The target is a GIY-YIG nuclease family protein from Gammaproteobacteria.

Target sequence: MKRSAQPDARPGTYALLLRIAVAEIAFVGRRHRLPLAPGWAVYVGSAFGPGGIAARLAHHRRPVVRPHWHIDYLRRYARLETVWLSHDPSRRECLWAAVLAQDSGGRAPSFRFGASDCRCPAHMYQFGVRPTLAAFAAALESRAPDHATVLEFDLEPG

Starting minibinder sequence: QTIDELYDEARYRYLLENGYGDALAALEEGESESELMADIVEEFTEEQQHRLMDYVELYLLEKAREARAQ

A model of the two together, with the target as the first chain:
């Protein structure tokens, strides 16, 4: 018997993999301009609220009528295709961001440039070539051998 | 009440509880409360945004529970 792969309601850390089809300048929030190149954007978040990752992903899949979060603005320009997630009980956002920046070669947005008080300069990175879960998980294991398993879910259109 | 309005209520409550009461009190006549809150949240790091998202989800759950308890 095969089990269906689905995100569930437990809390954890997640990454959204979004396809960027065309080059353009995205307007993020009220003041930021984010140059986008064709390829991929990877956004790292956490969901430790009552509905966990499942509730948070339901938000990220709704059509954006009025943007409330930085990721909502990016979704006007890029299509969410894949989610990575972990139910590690610790918030791992900064660790995942460090792997994407330092091990996977992600390019940070300029509007997070100069943030000096946080170990995590950005939670969104761009890539010309889609990063793979295998490479990400290997780098993650090297930095944190006790990290919970990372799962991958491809989202259906629509 | 729309989900966008519930988001505005939750953000307002969060900002009051987290030290932004003076900033919210500076709202001038004719200014939009939701736009003032958007300006404040614009300065949040992504980590601060995710914590606010957690709070909003709790607020929405509490509102749904109240509606069922009628």
């Amino acid at each position: 018997m095969k089990r269906s792969a689905q995100p569930d309601a437990r809390p954890g850390t997640y990454a959204l993999l979004l396809r960027i089809a065309v080059a353009e300048i995205a307007f993020v929030g009220r003041r930021h301009r984010l140059p986008l190149a064709p390829g991929w954007a990877v956004y790292v978040g956490s969901a430790f609220g009552p509905g966990g990752i499942a509730a948070r992903l339901a938000h990220h899949r709704r059509p954006v009528v009025r943007p409330h979060w930085h990721i909502d603005y990016l979704r006007r320009y890029a299509r969410l295709e894949t989610v990575w997630l972990s139910h590690d009980p610790s918030r791992r956002e900064c660790l995942w961001a460090a792997v994407l920046a330092q091990d996977s070669g992600g390019r940070a947005p300029s509007f997070r440039f100069g943030a000096s008080d946080c170990r995590c300069p950005a939670h969104m990175y761009q890539f010309g070539v889609r990063p793979t879960l295998a490479a990400f998980a290997a780098a993650l294991e090297s930095r944190a051998p006790d990290h919970a398993t990372v799962l991958e879910f491809d989202l259906e259109p629509g | 009440q729309t989900i966008d309005e519930l988001y505005d209520e939750a953000r307002y409550r969060y900002l009051l509880e987290n030290g932004y009461g003076d900033a919210l009190a500076a709202l001038e006549e004719g200014e939009s409360e939701s736009e003032l809150m958007a300006d404040i949240v614009e300065e949040f790091t992504e980590e601060q945004q995710h914590r606010l998202m957690d709070y909003v989800e709790l607020y929405l759950l509490e509102k749904a529970r109240e509606a069922r308890a009628q």

All structures and binding effects described here come from computation rather than experiment.

The starting design is the parent sequence for step 1, which combines D8E in helix 1 with M53T in helix 4. D8 forms a salt bridge with target R66, and M53 rests against target R56 and W69. The pair is predicted to diminish binding greatly and is dropped. The variant cannot be placed reliably on the target. A short, β-branched threonine may lack methionine's reach, although the edits cannot be judged separately.

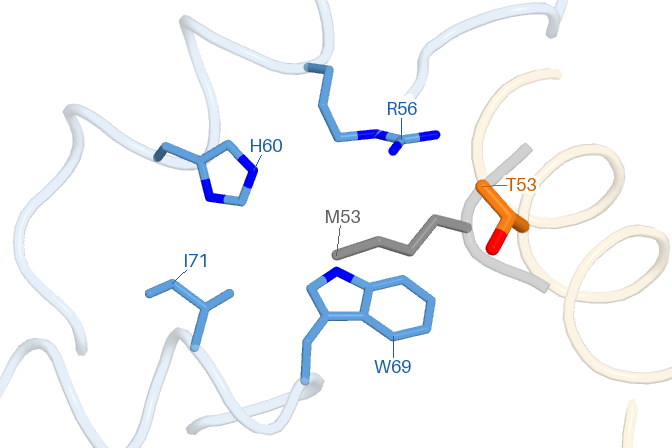
Binder edit M53T, with the old side chain in gray, the new one in orange and target R56, H60, W69 and I71 in blue. Throughout, dashed lines are the polar contacts of just the one model drawn; the text goes by what most predictions agree on, which may be fewer bonds.

Step 2 makes Y7G and E57N. Binder Y7 hydrogen-bonds to target H59 and lies against H59, H68 and W69, while binder E57 pairs with target R56. The modelled interaction gets much weaker, and the parent sequence stands. No dependable complex emerges. Losing the side chain at position 7, the charge at 57 or both could be responsible.

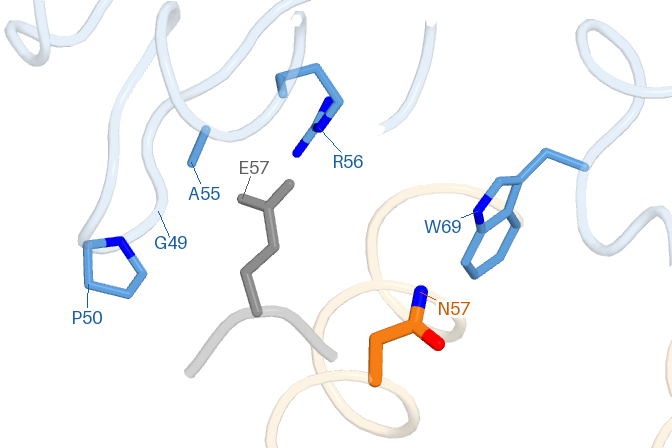
E57N, overlaid on the parent pose, near target P50, A55, R56 and W69.

In step 3, M53L alone changes the binder's contact with target R56 and W69. It is predicted to be strongly deleterious and is not kept. The binding geometry becomes uncertain. Because leucine is also hydrophobic, the site probably depends on methionine's flexible, unbranched shape.

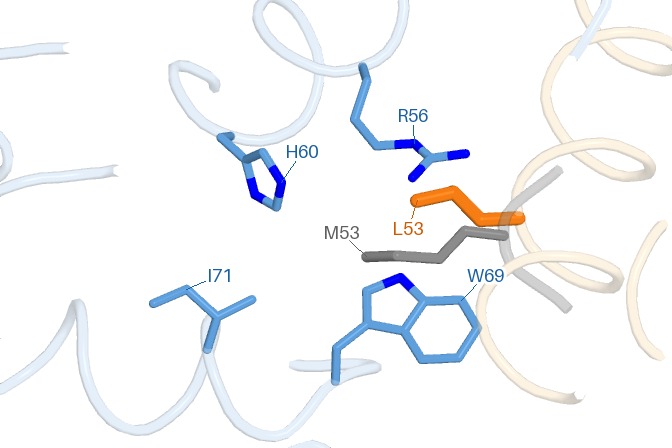
M53L beside target R56, H60, W69 and I71.

Step 4 pairs I3D with D54L. I3 only grazes target R62, whereas D54 forms salt bridges with target R56 and R91 and hydrogen-bonds to the backbone of F48 and G49. This variant is a far poorer predicted binder and is set aside. Its contacts are unresolved, but leucine can make none of aspartate's polar bonds, a likely cost even if I3D also contributes.

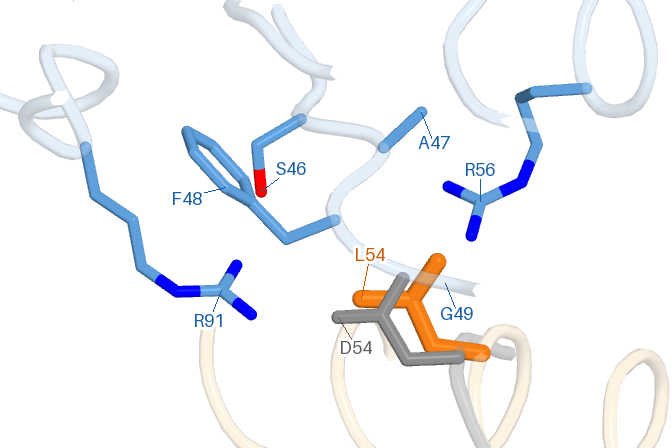
D54L, overlaid on the parent pose, among target F48, G49, R56 and R91.

Step 5 introduces E46H and H50N in helix 4. E46 hydrogen-bonds to target Y43 and H70, and binder H50 to target Y43 and E93. Together the edits are predicted to be neutral, so the parent sequence is retained. H46 lies against target Y43 and H123 and bonds to the V44 backbone, while binder N50 keeps the bond to target E93. These polar contacts, with a new salt bridge from binder E35 to target R30, may offset what is lost.

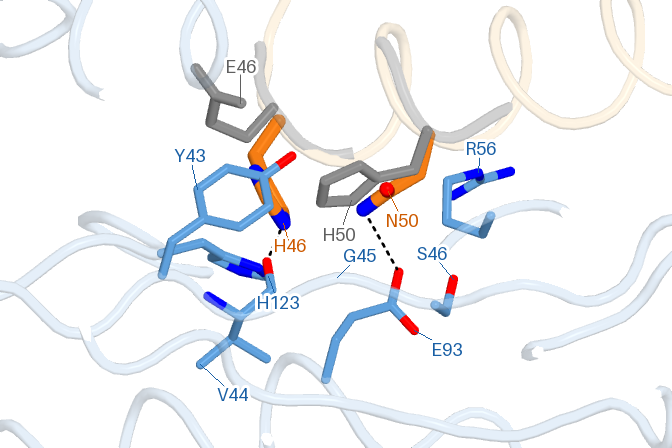
E46H and H50N with target Y43, V44, E93 and H123.

Step 6, D4L, replaces a helix 1 aspartate that touches target R66 and hydrogen-bonds to H68. The edit is predicted to weaken binding sharply and is discarded. The binder has no well-defined placement, which suggests that a nonpolar side chain cannot stand in for a carboxylate beside this basic loop.

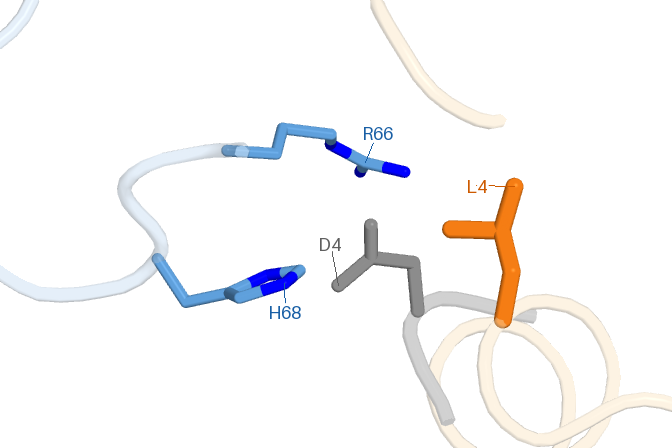
D4L, overlaid on the parent pose, next to target R66 and H68.

Step 7 changes the same aspartate with D4H and adds E42Q in helix 3. E42 hydrogen-bonds to target H32 and the backbone of R30 and R31. The result is a poorer predicted binder, and neither edit is kept. No trustworthy contacts can be assigned. Each edit removes a negative charge near target arginines, so either could account for the decline.

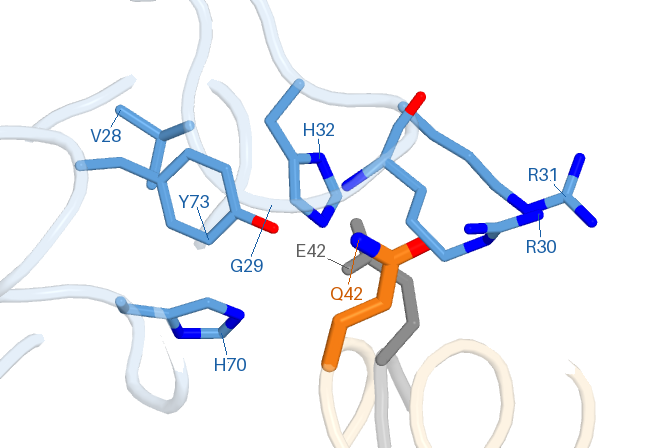
E42Q, overlaid on the parent pose, with target R30, R31, H32 and H70.

Step 8 joins H50N, at the contact with target Y43 and E93, to M53Y, at the contact with target R56 and W69. The combination is predicted to be deleterious and is dropped. The complex is too uncertain to inspect. Since H50N is tolerated in step 5, suspicion falls on the bulky ring at position 53.

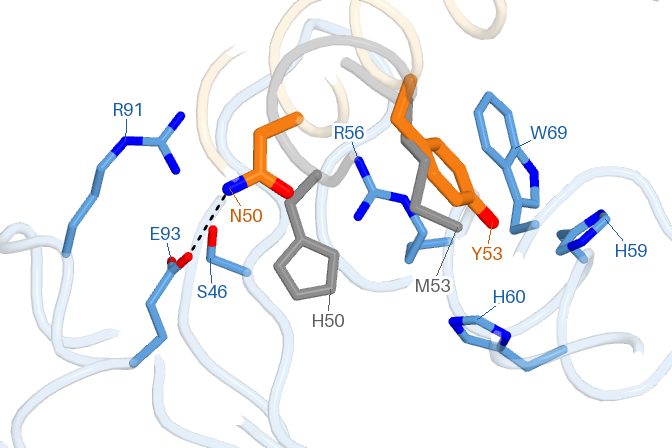
H50N and M53Y near target R56, W69, R91 and E93.

In step 9, D54W and E57M replace the helix 4 acids that pair with target R56. The modelled interaction gets far weaker, leaving the parent sequence in place. No convincing arrangement is found. Two large, uncharged side chains would plausibly leave that arginine without a counter-charge, and tryptophan may also crowd the adjacent loop.

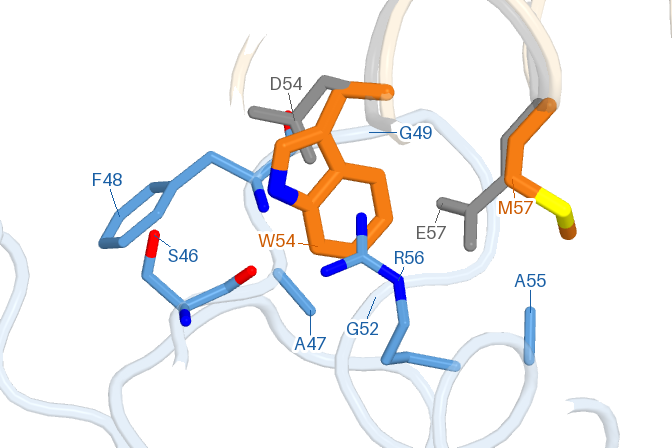
D54W and E57M, overlaid on the parent pose, by target F48, G49, A55 and R56.

Step 10 makes Y7F and H50F. Y7 hydrogen-bonds to target H59, and binder H50 to target Y43 and E93. These edits are predicted to diminish binding severely and are not adopted. The variant lacks a reliable pose. Phenylalanine preserves a ring at both sites but removes the polar groups, and a lost bond cannot be distinguished here from a poor fit of the larger ring at 50.

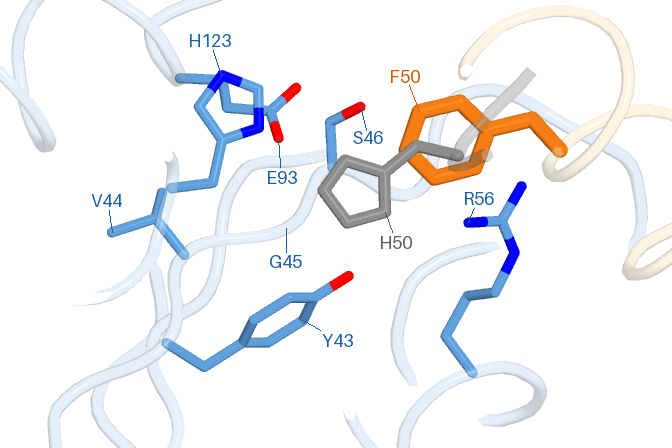
H50F among target Y43, G45, S46 and E93.

Step 11 changes only that histidine, which also lies against target G45, through H50M. Predicted binding is essentially unchanged, and the parent sequence stays. M50 settles against target Y43, G45 and S46 without histidine's hydrogen bonds. Those bonds therefore seem dispensable when a flexible side chain fills the space.

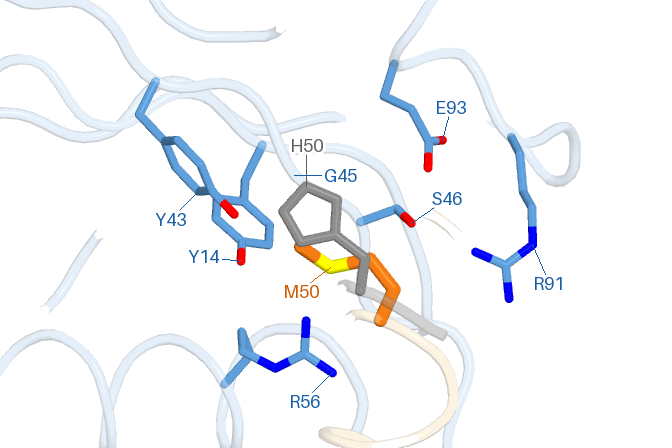
H50M with target Y43, G45, S46 and E93.

Step 12 applies D54I and E57T to the binder's salt bridges with target R56. The variant is a much poorer predicted binder and goes no further. Its position on the target is unclear. Both replacements are uncharged and β-branched, so they may cost helix stability as well as charge pairing.

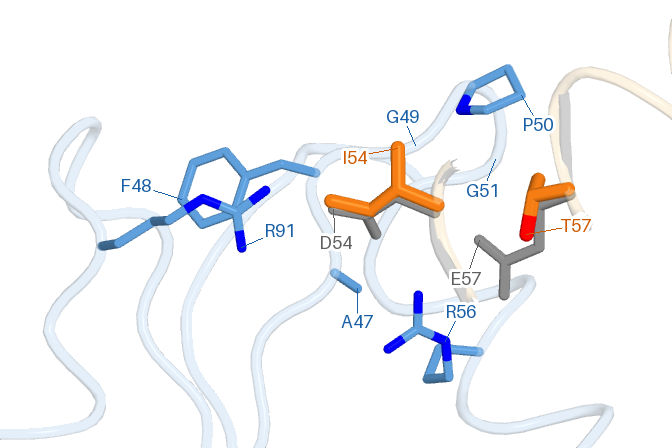
D54I and E57T, overlaid on the parent pose, near target F48, G49, R56 and R91.

Step 13 combines Q49Y and L52M in helix 4. Q49 hydrogen-bonds to the backbone of target H70, and binder L52 leans on target W69. The pair is predicted to weaken binding and is left behind. With no credible model of the new contacts, the cause remains open: tyrosine may be too bulky, or methionine may fit the tryptophan less well.

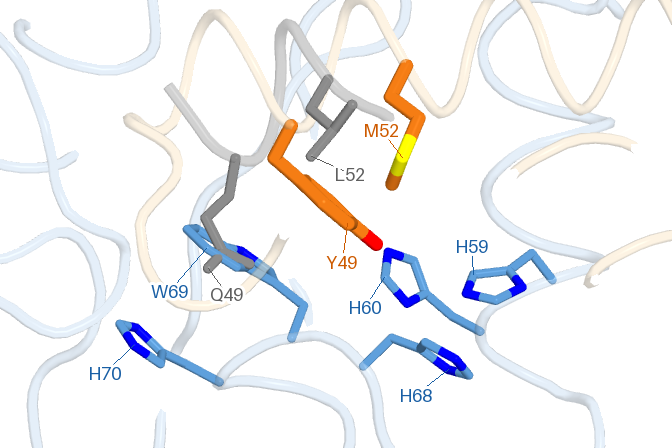
Q49Y and L52M beside target H68, W69 and H70.

In step 14, H50Q alters the contact with target Y43 and E93, and D54L alters that with target F48, G49, R56 and R91. The edits are predicted to be highly deleterious, and the parent sequence holds. The bound geometry is again undetermined. Every variant lacking D54 fares similarly, which implicates the aspartate, although it is never changed alone.

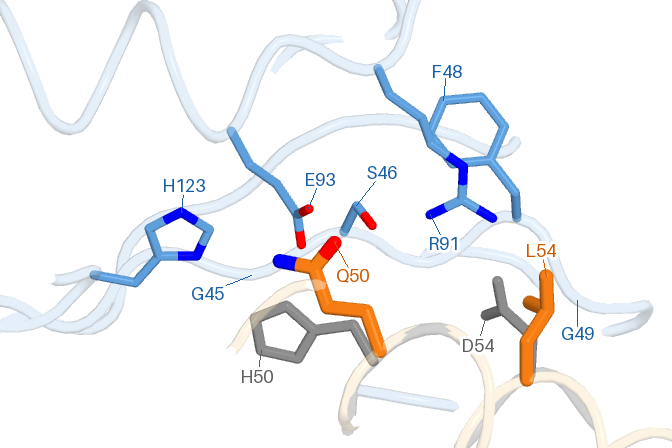
H50Q and D54L, overlaid on the parent pose, with target F48, G49, R91 and E93.

Step 15 makes E42I and E46K. E42 bonds to target R30, R31 and H32, and binder E46 to target Y43 and H70. The modelled interaction is about as strong as before, and the edits are not carried forward. The binder shifts, bringing I42 against target V28 and H70, while K46 forms a salt bridge with target E93 and bonds to the G114 backbone. New contacts apparently compensate for old ones, even with a charge reversed.

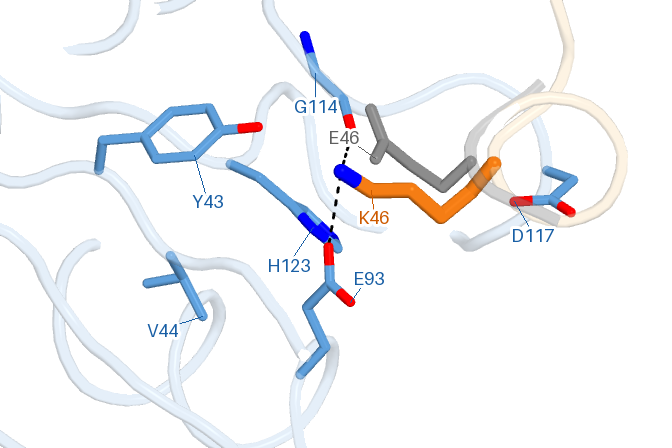
E46K, with the parent binder overlaid on the new pose, near target E93, G114, D117 and H123.

Step 16, E57D, shortens by one methylene a helix 4 acid that pairs with target R56. This edit is predicted to boost binding, and the variant becomes the parent sequence. D57 keeps the salt bridge and now also sits against target A55 and R56. The pose shifts, and binder E42 replaces E46 as a hydrogen-bond partner of target H70. The shorter side chain probably allows a closer fit while preserving the charge.

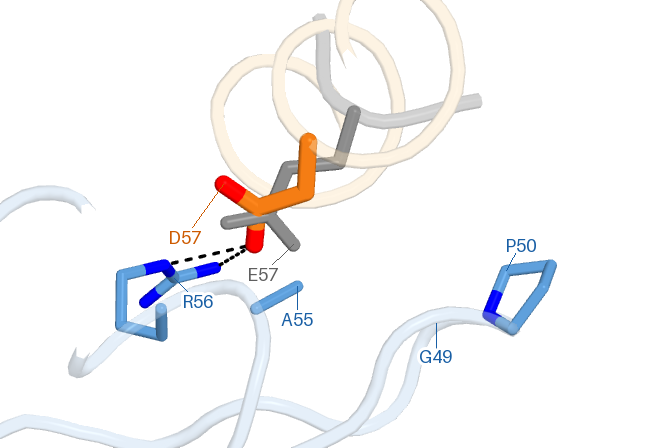
E57D with target G49, P50, A55 and R56.

Step 17 applies D8Y to the new parent sequence, in which D8 still pairs with target R66. The modelled interaction gets weaker, so D8 stays. Y8 makes only glancing contact with the arginine, and hydrogen bonds from binder D4 to target R66 and from binder R11 to target H68 disappear. The salt bridge may help hold helix 1 against this loop.

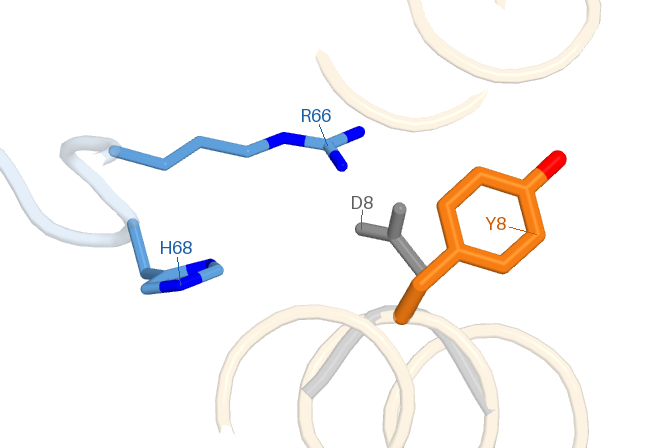
D8Y next to target R66 and H68.

Step 18 pairs Y7I with H50E. In the current pose, Y7 hydrogen-bonds to target H59 and R62, while binder H50 touches target R91 and bonds to E93. The combination is predicted to be neutral and is not retained. I7 fits against target H59, R62 and H68, and binder E50 meets target S46 but lies near the like-charged E93. An aromatic ring thus seems unnecessary at position 7, though opposing effects of the two edits could be cancelling.

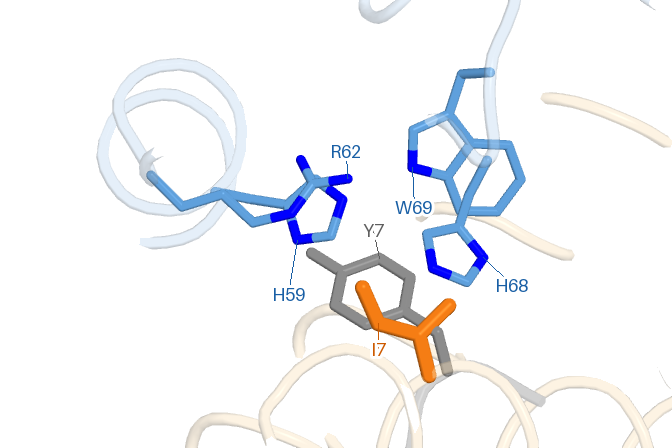
Y7I among target H59, R62, H68 and W69.

Step 19 combines Y7I, at the same contact with target H59 and R62, with R11I. Binder R11 hydrogen-bonds to target H68 and touches W69, but sits close to the positively charged R66. The pair is predicted to strengthen binding, and both edits are kept. I7 lies against target H59, R62 and H68, I11 rests on target W69, and binder D4 gains a salt bridge with target R62. Comparison with step 18 suggests a benefit from relieving the repulsion between arginines, but neither edit is tested alone.

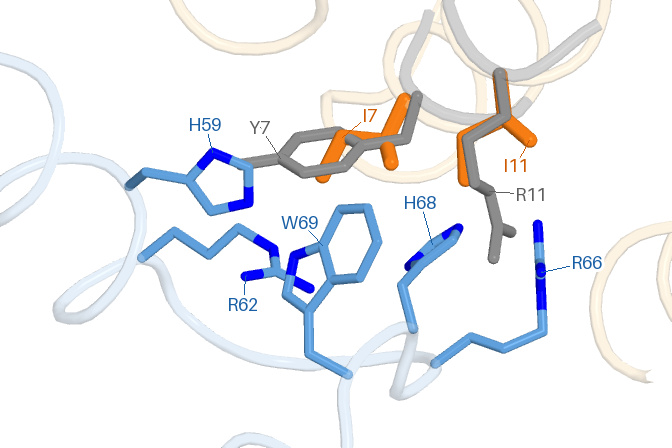
Y7I and R11I with target H59, R62, R66, H68 and W69.

The best design in the series carries Y7I, R11I and E57D. It is a far better predicted binder than the starting design, and its interface is modelled with confidence.

Best sequence: QTIDELIDEAIYRYLLENGYGDALAALEEGESESELMADIVEEFTEEQQHRLMDYVDLYLLEKAREARAQ

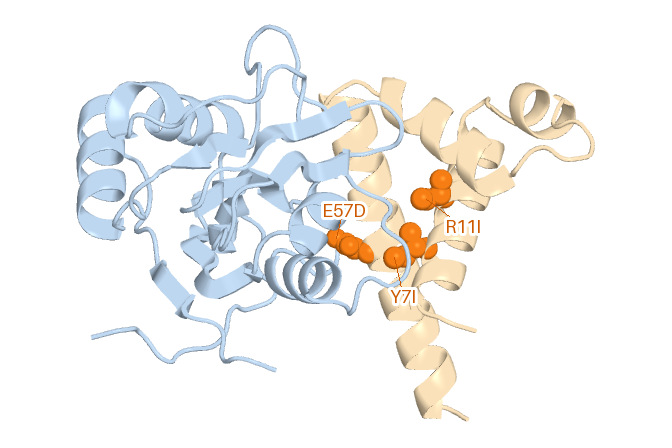
The whole final complex, with the target in pale blue, the binder in pale orange and the side chains that differ from the start as orange spheres.

Against this target, the predictions favor short acidic side chains facing its arginines. On helix 4, binder D54 and D57 both pair with target R56, and aspartate is preferred to glutamate at 57. On helix 1, binder D4 and D8 engage target R62 and R66. Helix 3 adds salt bridges from E35, D39 and E43 to target R30 and R31, although these positions are not varied.

The predictions also favor nonpolar packing around target W69, supplied by binder I11, L52, M53 and V56, with I7 against the nearby target histidines. Shape appears especially important at 53, where even leucine fails to substitute for methionine. Binder positions 42, 46 and 50 are more permissive, accepting several quite different replacements without a predicted gain. The changes to avoid are uncharged residues in place of the acids at 4 and 8, and probably at 54 and 57, along with branched or aromatic residues at 53. On evidence from paired edits only, the predictions also disfavor glycine at 7, phenylalanine at both 7 and 50, Q49Y with L52M, and a positive charge at 11 beside target R66.